Q: The target is ribosome hibernation promoting factor: MQITIRGHHLSITPAIEENIRDRFTQMTKHIDQVNSMQVKLSKDHQLDKRSKKGSANHIAEAIVRLPGIELFAQASADDMYNAITKLTDKLKRQLDKHRKMQLDYQPMEILAT

The starting nanobody, numbered sequentially, is: QVQLQESGGGLVQAGGSLRLSCAASGSISSIAAMGWYRQAPGKQREFVAISLSLMTYYAGSVKGRFTISRDNAKNTVYLQMNSLEPEDTAVYYCNVMQGDDDYWGQGTQVTVSA

Co-folded model of the target and the binder:
């Protein structure tokens, strides 16, 4: 499984890289085939002190490629680890929805017709 | 709360061009992902193009022919579609992903005749 991790004007620490690899591995552990995953991290320095709620300056974005489909997610938080957690939660919801759709539609006996 | 309004669809001959626009009303985060999906009759909705905060990505079937662009000041995303083929016929949907929310427009019909 290939995970590409890049920062946009941001250096990726070994701790952040390990966190991403661990979370993405856990998120995909029950998926038969994942073609690739790309993760991009950035930090937005535009903080408005008057708008503290939702004032999230750490951004995580990802592309997860499965056979025949691409999934996209992004998340932000006031801390990069929280942004990564939110990102993987969003991707997991999409992955679960995709798997449920395929299982509900294709019973084994009907596929032969 | 975000509302999306697509425009620019229509009927065009193969080889022609169209430019789709999607204007978003309401609050849009600077990191919102904005993109385009399409659905042809009898098929699942498929990805066309997406503008993340700093990168763009295209489906392989449209790469080199379609260009997504974004005007953050106007909260608007565009899809320039060149060298259109009959297989591009579909309803094109604008999509905005922000926080836990996905917003979709009503869709605009694009029909490419031979």
């Amino acid at each position: 499984m290939q995970i590409t991790i890049r920062g946009h004007h941001l250096s990726i620490t070994p701790a952040i890289e390990e966190n991403i690899r661990d979370r993405f591995t856990q998120m995909t552990k029950h998926i038969d085939q994942v073609n690739s995953m790309q993760v991009k991290l950035s930090k937005d320095h535009q903080l408005d002190k008057r708008s503290k709620k939702g004032s999230a300056n750490h951004i995580a974005e990802a592309i997860v490629r499965l056979p025949g489909i691409e999934l996209f997610a992004q998340a932000s938080a006031d801390d990069m680890y929280n942004a990564i957690t939110k990102l993987t939660d969003k991707l997991k919801r999409q992955l679960d929805k995709h798997r449920k759709m395929q299982l509900d539609y294709q019973p084994m006996e009907i596929l032969a017709t | 709360q975000v509302q999306l309004q697509e425009s620019g669809g229509g009927l065009v001959q193969a080889g022609g061009s169209l430019r789709l626009s999607c204007a978003a009303s309401g609050s849009i985060s600077s990191i919102a992902a904005m993109g385009w999906y399409r659905q042809a009759p009898g098929k699942q909705r498929e990805f066309v193009a997406i503008s993340l905060s700093l990168m763009t990505y295209y489906a392989g079937s449209v790469k080199g022919r379609f260009t997504i662009s974004r005007d953050n000041a106007k909260n608007t995303v565009y899809l320039q579609m060149n060298s259109l083929e009959p297989e591009d016929t579909a309803v094109y949907y604008c999509n905005v992903m922000q926080g836990d929310d996905d917003y979709w427009g009503q869709g605009t019909q694009v029909t490419v005749s031979a």

A: All structures and binding outcomes here are computed predictions, not measurements.

Q: The first trial changes the binder's isoleucine 31 to threonine. In CDR1, Ile31 rests against target Ile59, and its backbone hydrogen-bonds to target Gln74. What's the verdict?

A: Neutral: predicted binding is about the same, and the starting sequence remains the working design. Thr31 still meets target Ile59, but the pose shifts, losing the Gln74 bond and a salt bridge from binder Asp100 to target Arg93. A new contact between binder Gln44 and target Met101 may compensate.

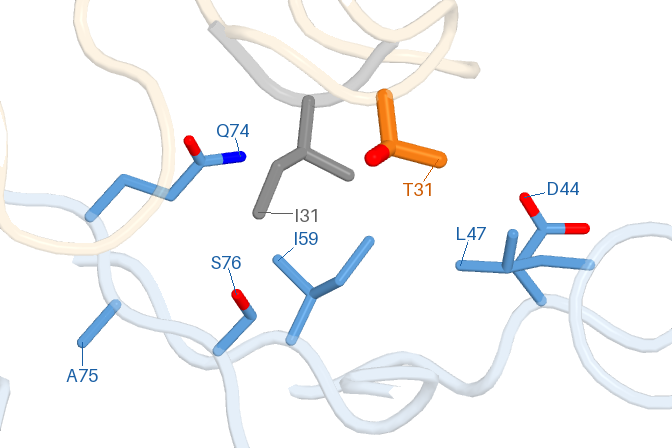
Isoleucine 31 to threonine near target Ile59 and Gln74, with the old side chain gray, the new one orange and target residues blue. Each close-up shows one of several predicted models, with close polar atoms joined by dashes; the text counts only contacts that most of the models share.

Q: Next, in CDR2, come isoleucine 50 to phenylalanine and tyrosine 57 to tryptophan. Both old residues touch target Phe72, and Tyr57 also meets target Ile63. With only these differences, would binding stay the same?

A: No, it is predicted to decrease, and the binder finds no reliable placement. Two enlarged side chains may crowd Phe72, though neither edit can be blamed individually.

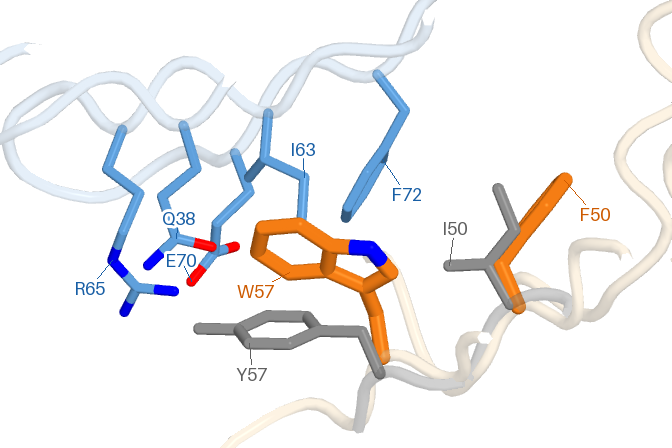
Isoleucine 50 to phenylalanine and tyrosine 57 to tryptophan, overlaid on the earlier pose near target Ile63 and Phe72.

Q: Take leucine 52 to arginine with glycine 99 to serine. Leu52 in CDR2 lies against target Glu61, and the Gly99 backbone in CDR3 hydrogen-bonds to target Lys90. Stronger binder, weaker binder or no change?

A: A weaker binder in the prediction, with no dependable pose. Arginine could in principle pair with Glu61, but may be too bulky here. Serine could also restrict a loop shape that glycine allows.

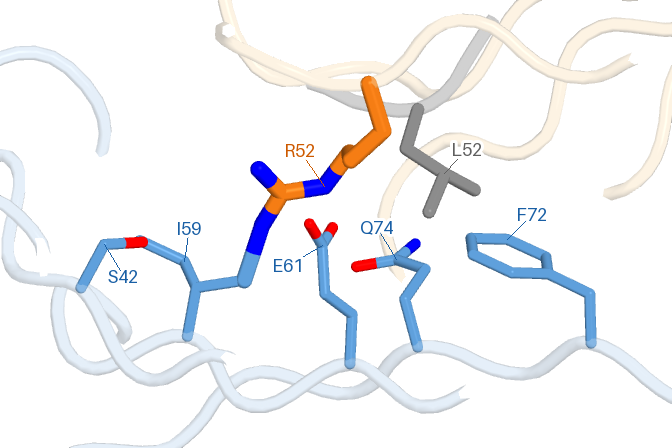
Leucine 52 to arginine near target Glu61 and Gln74.

Q: Isoleucine 28 to valine shortens a CDR1 residue with no consistent target contact. Does the variant gain or lose affinity?

A: It gains predicted affinity and becomes the working design. Val28 makes no lasting contact either, but the pose moves. Binder Ala32 now touches target Gln74, binder Leu54 reaches target Leu41, and the binder's Met55 backbone bonds to target Glu61, while Ile31 loses its bond to Gln74. The effect is presumably indirect, perhaps through how CDR1 settles.

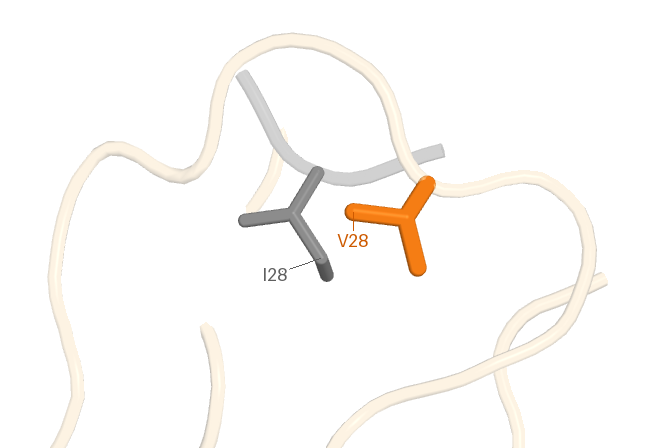
Isoleucine 28 to valine, with the old binder overlaid on the new pose and no target residue close enough to draw.

Q: Now serine 53 to tyrosine and methionine 97 to glutamine. Ser53 in CDR2 hydrogen-bonds to target Glu61 and Gln74, and Met97 in CDR3 leans on target Phe72. Would the binder hold on more firmly?

A: Yes, more firmly by prediction, and both edits enter the working design. Tyr53 keeps a backbone bond to Glu61, lays its ring on target Ile59 and hydrogen-bonds to target Asp44. Gln97 only grazes target Phe72 and Gln74. As the pose shifts, Ile31 regains its Gln74 bond and meets target Leu47, while the new Ala32 contact and Met55 bond disappear. Tyrosine's reach is a plausible cause, but the edits aren't separated.

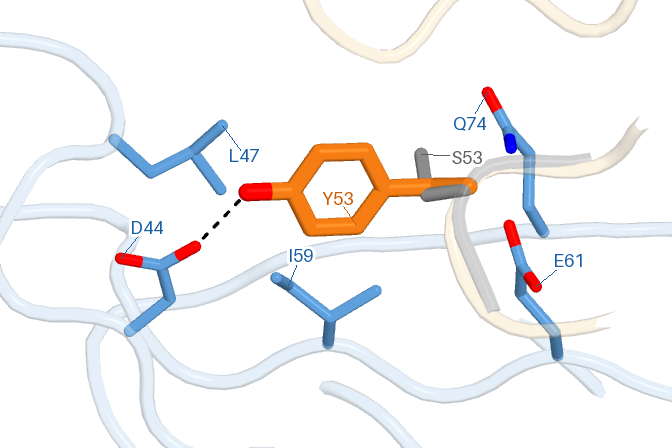
Serine 53 to tyrosine near target Asp44, Ile59 and Glu61.

Q: Consider serine 30 to phenylalanine with isoleucine 50 to leucine. Ser30 in CDR1 just brushes target Leu47, and Ile50 sits on target Phe72. Would this count as affinity maturation?

A: No, predicted affinity erodes sharply, and no convincing complex forms. A large ring may not fit at 30, or leucine's different branching may fit poorly against Phe72.

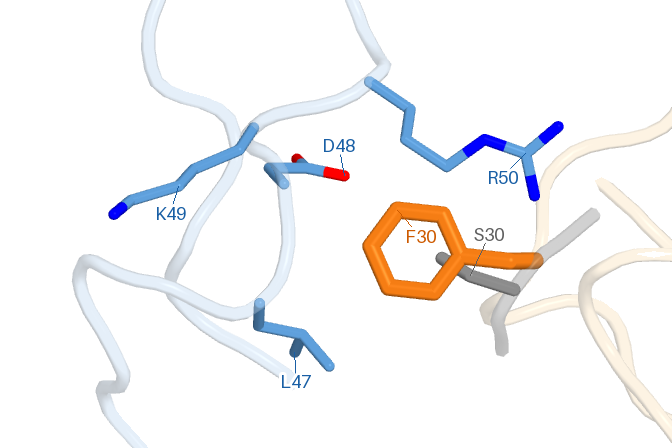
Serine 30 to phenylalanine near target Leu47, Asp48, Lys49 and Arg50.

Q: What's the verdict on tyrosine 57 to phenylalanine? Tyr57 currently contacts target Ile63, Arg65 and Phe72, and hydrogen-bonds to Arg65.

A: Unfavourable, with weaker predicted binding. The ring still touches all three, but the hydrogen bond goes with the hydroxyl. Since this edit comes alone, it suggests that the polar tip matters beside Arg65.

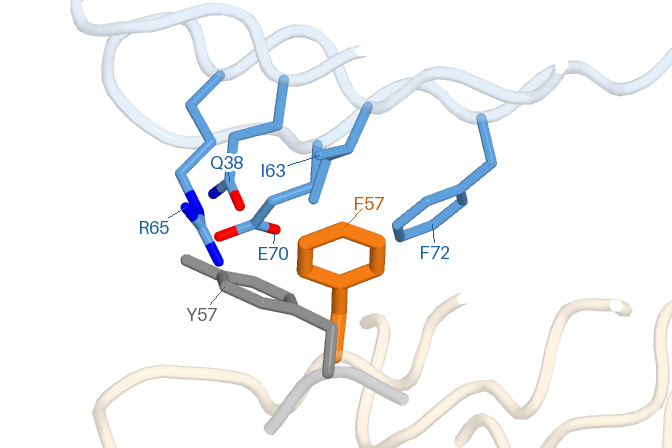
Tyrosine 57 to phenylalanine near target Ile63, Arg65 and Phe72.

Q: Suppose isoleucine 50 to tryptophan comes with leucine 54 to aspartate. Ile50 touches target Phe72. Leu54 in CDR2 nestles among target Lys40, Leu41, Ser42 and Glu61, with backbone bonds to Lys40 and Glu61. Would binding remain the same?

A: No, it is expected to fall steeply, and the pose becomes uncertain. Aspartate would replace a well-packed hydrophobic group with a negative charge near Glu61, and tryptophan may be too large at 50. Either could be responsible.

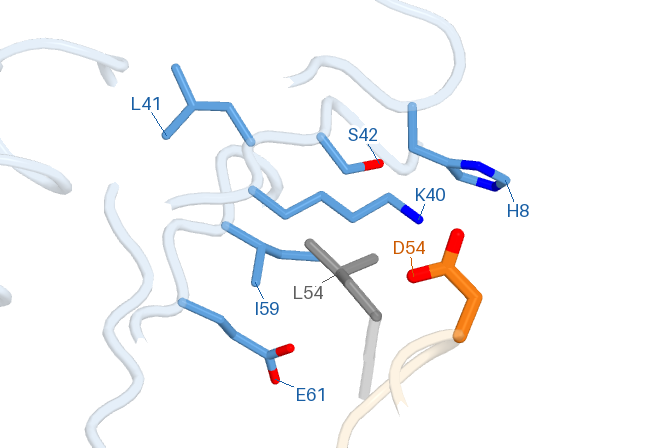
Leucine 54 to aspartate, overlaid on the earlier pose near target Lys40, Leu41, Ser42 and Glu61.

Q: Sort leucine 52 to methionine plus tyrosine 57 to lysine: stronger, weaker or unchanged? Leu52 touches target Glu61 and Ile63, while Tyr57 has its ring contacts and its bond to target Arg65.

A: Weaker, as modelled. Met52 touches target Glu61 and Phe72. Lys57 still reaches Ile63 and Phe72, but puts a positive charge near Arg65, so repulsion probably contributes. Binder Ile31 also loses touch with target Leu47.

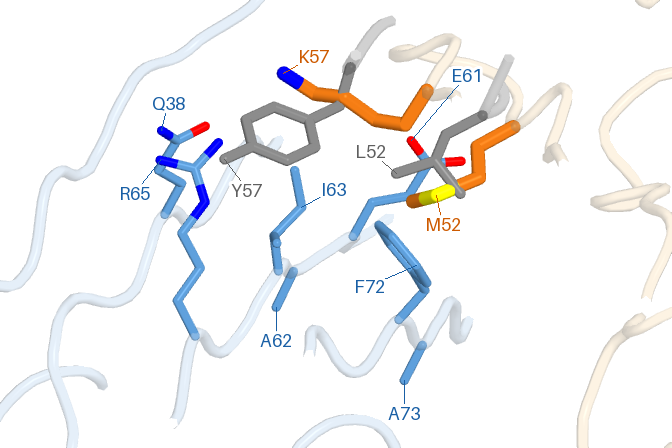
Tyrosine 57 to lysine and leucine 52 to methionine near target Glu61, Arg65 and Phe72.

Q: Next are isoleucine 31 to leucine and methionine 55 to glutamine. Ile31 touches target Leu47 and bonds to Gln74, while Met55 in CDR2 lies across target Lys40, Glu61, Ala62 and Ile63. Is affinity gained or lost?

A: Lost, according to the prediction. Leu31 keeps the backbone bond but misses Leu47, and Gln55 merely skims Lys40 and Glu61. The strand surface probably suits methionine's nonpolar chain better than an amide, though both positions lose packing.

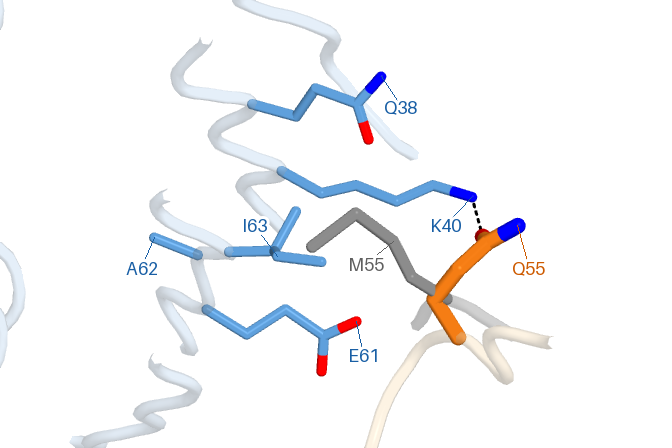
Methionine 55 to glutamine near target Lys40, Glu61, Ala62 and Ile63.

Q: With tyrosine 53 to arginine and aspartate 100 to serine, would the binder grip more firmly? Tyr53 engages target Asp44, Ile59 and Glu61, and Asp100 in CDR3 pairs with target Arg93.

A: No, far less firmly in the model, with no trustworthy pose. Despite the nearby acids, arginine may be a poor substitute for the ring on Ile59, and serine cannot form the salt bridge.

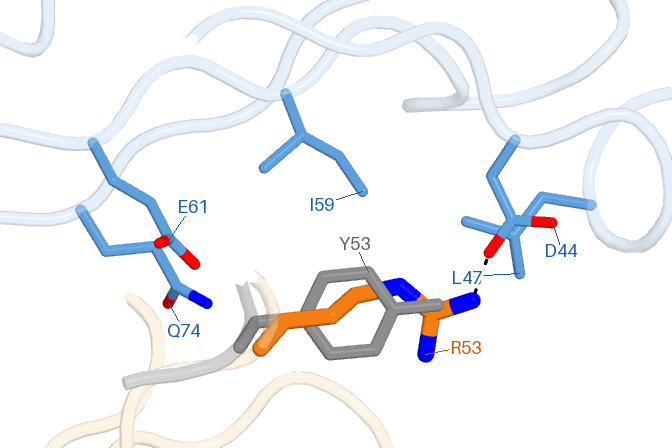
Tyrosine 53 to arginine near target Asp44, Ile59 and Glu61.

Q: Would tyrosine 53 to histidine with tyrosine 57 to asparagine mature affinity? These rings hydrogen-bond to target Asp44 and Arg65, respectively, besides packing on the strands.

A: No, computed affinity declines. His53 keeps target Ile59 and Glu61 but loses Asp44. Asn57 bonds to Arg65 and touches target Ile63, yet loses Phe72. The Asp100 salt bridge also goes. Shorter side chains apparently do only part of each tyrosine's job.

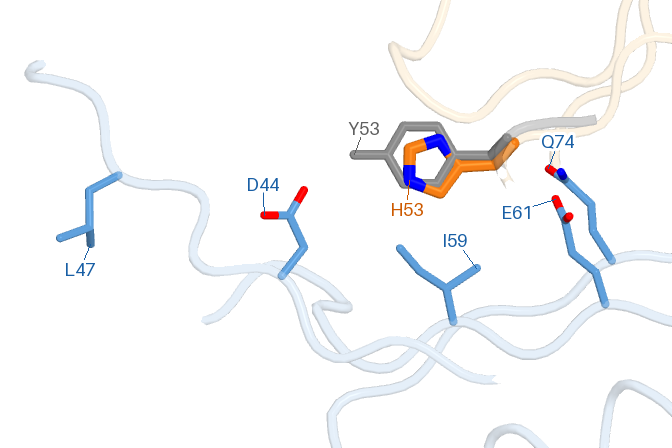
Tyrosine 53 to histidine near target Asp44, Ile59 and Glu61.

Q: What about serine 30 to glycine with tyrosine 53 to phenylalanine? Ser30 grazes target Leu47, and Tyr53 bonds to target Asp44 while covering Ile59.

A: Unfavourable: predicted binding weakens. Phe53 retains Ile59 and the backbone bond to target Glu61 but cannot bond to Asp44, and Gly30 has no stable contact. The missing hydroxyl is a likely cause, although glycine may also loosen CDR1.

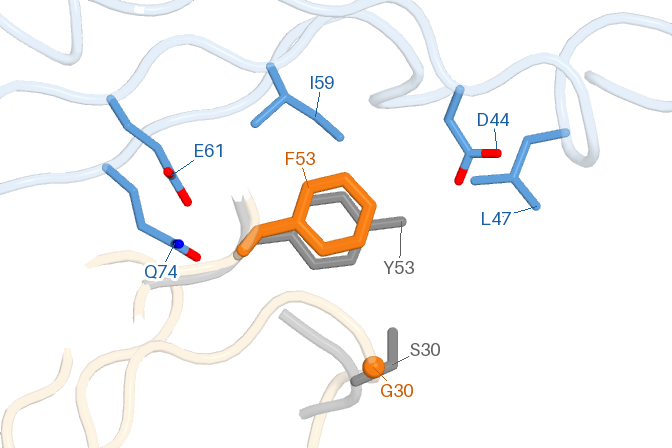
Tyrosine 53 to phenylalanine and serine 30 to glycine, with target Asp44, Leu47 and Ile59.

Q: Now pair serine 30 to glycine with tyrosine 57 to tryptophan. Ser30 lies at the edge of target Leu47, and Tyr57 meets target Ile63, Arg65 and Phe72. Would binding stay level?

A: No, it is predicted to drop. Gly30 again lacks contact. Trp57 touches the same three residues without bonding to Arg65, and binder Ile31 picks up target Ile59. This fits a preference for tyrosine's ring and hydroxyl together, though glycine may share the blame.

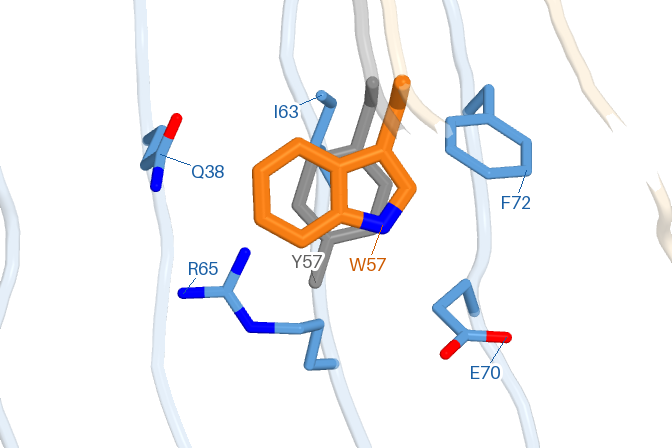
Tyrosine 57 to tryptophan near target Ile63, Arg65 and Phe72.

Q: Take leucine 52 to glycine and alanine 59 to lysine, both in CDR2. Leu52 touches target Glu61 and Ile63, while Ala59 has no regular partner. Stronger, weaker or unchanged?

A: A much stronger predicted binder, so both edits join the working design. Lys59 packs against target Glu70, forms a salt bridge with it and hydrogen-bonds to the backbone of target Gly68. Gly52 hardly reaches Glu61.

Elsewhere, binder Ile31 moves from target Leu47 to Ile59, binder Ala33 meets target Phe72, and binder Gln44 meets target Met101. Tyr57 leaves Phe72, and Asp100 parts from Arg93. The new charge pair probably helps, and removing leucine may let the loop settle, but neither edit is tested alone.

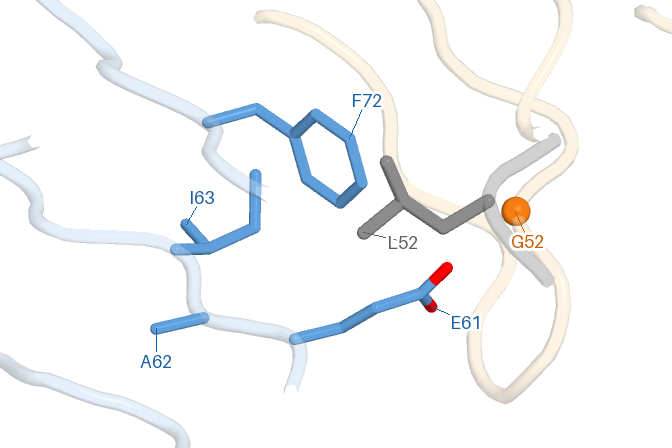
Leucine 52 to glycine near target Glu61, Ile63 and Phe72.

Q: Does glycine 52 to lysine with glutamine 97 to isoleucine gain or lose affinity? Gly52 barely meets target Glu61. Gln97 now rests on target Phe72 and hydrogen-bonds to the Gln74 backbone.

A: It loses a great deal of predicted affinity, and the placement is unreliable. As with arginine, a long positive side chain may not fit at 52. Isoleucine also lacks the amide that bonds to Gln74.

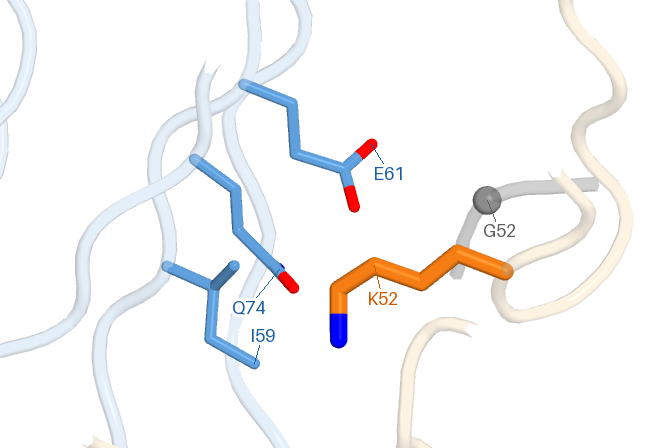
Glycine 52 to lysine near target Ile59, Glu61 and Gln74.

Q: Consider isoleucine 31 to asparagine with tyrosine 53 to histidine. Both old residues touch target Ile59. Ile31 also bonds to target Gln74, and Tyr53 to target Asp44 and Glu61. Would the hold be firmer?

A: No, about as firm in the prediction, so the working design stays. His53 loses Asp44, but Asn31 now hydrogen-bonds to it, and both keep Ile59 and their backbone bonds. Binder Ala33 gains contact with Gln74, while Gly99 loses its bond to target Lys90. Asparagine may be taking over tyrosine's role at Asp44.

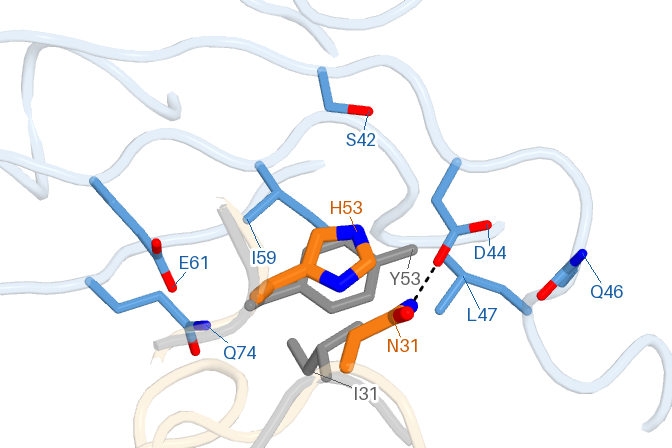
Tyrosine 53 to histidine and isoleucine 31 to asparagine near target Asp44, Ile59 and Gln74.

Q: Which design is best overall?

A: The one combining isoleucine 28 to valine, leucine 52 to glycine, serine 53 to tyrosine, alanine 59 to lysine and methionine 97 to glutamine. It is predicted to bind far better than the start, with a confidently modelled interface.

Its sequence is: QVQLQESGGGLVQAGGSLRLSCAASGSVSSIAAMGWYRQAPGKQREFVAISGYLMTYYKGSVKGRFTISRDNAKNTVYLQMNSLEPEDTAVYYCNVQQGDDDYWGQGTQVTVSA

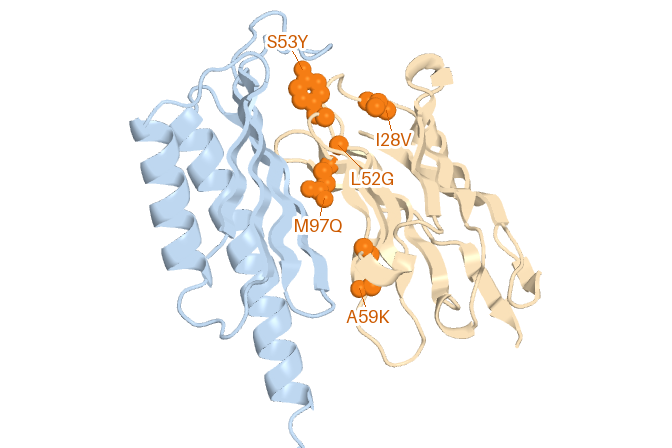
The final complex, with the target pale blue, the binder pale orange and the changed side chains as orange spheres.

Q: What does this target want from a binder?

A: The predictions favor nonpolar coverage of its strands, edged with polar partners. Binder Phe47, Ile50 and Met55 cover target Phe72, while Leu54 and Met55 lie along target Lys40 and Glu61 and add backbone hydrogen bonds. Tyrosine suits 53 and 57, offering a ring for target Ile59 or Ile63 and a hydroxyl for Asp44 or Arg65, though asparagine at 31 may supply the Asp44 bond instead.

They also favor glycine at 52 together with lysine at 59, facing target Glu70, and valine at 28, away from the interface. In CDR3, Gln97 and Gly99 bond to target Gln74, Gly99 also reaches Lys90, and Asp100 ends up paired with target Lys86.

Avoid removing the hydroxyl at 57. On the less certain evidence of paired edits, the predictions also disfavor replacing Ile50, long positive side chains at 52, 53 or 57, and polar replacements for Leu54 or Met55.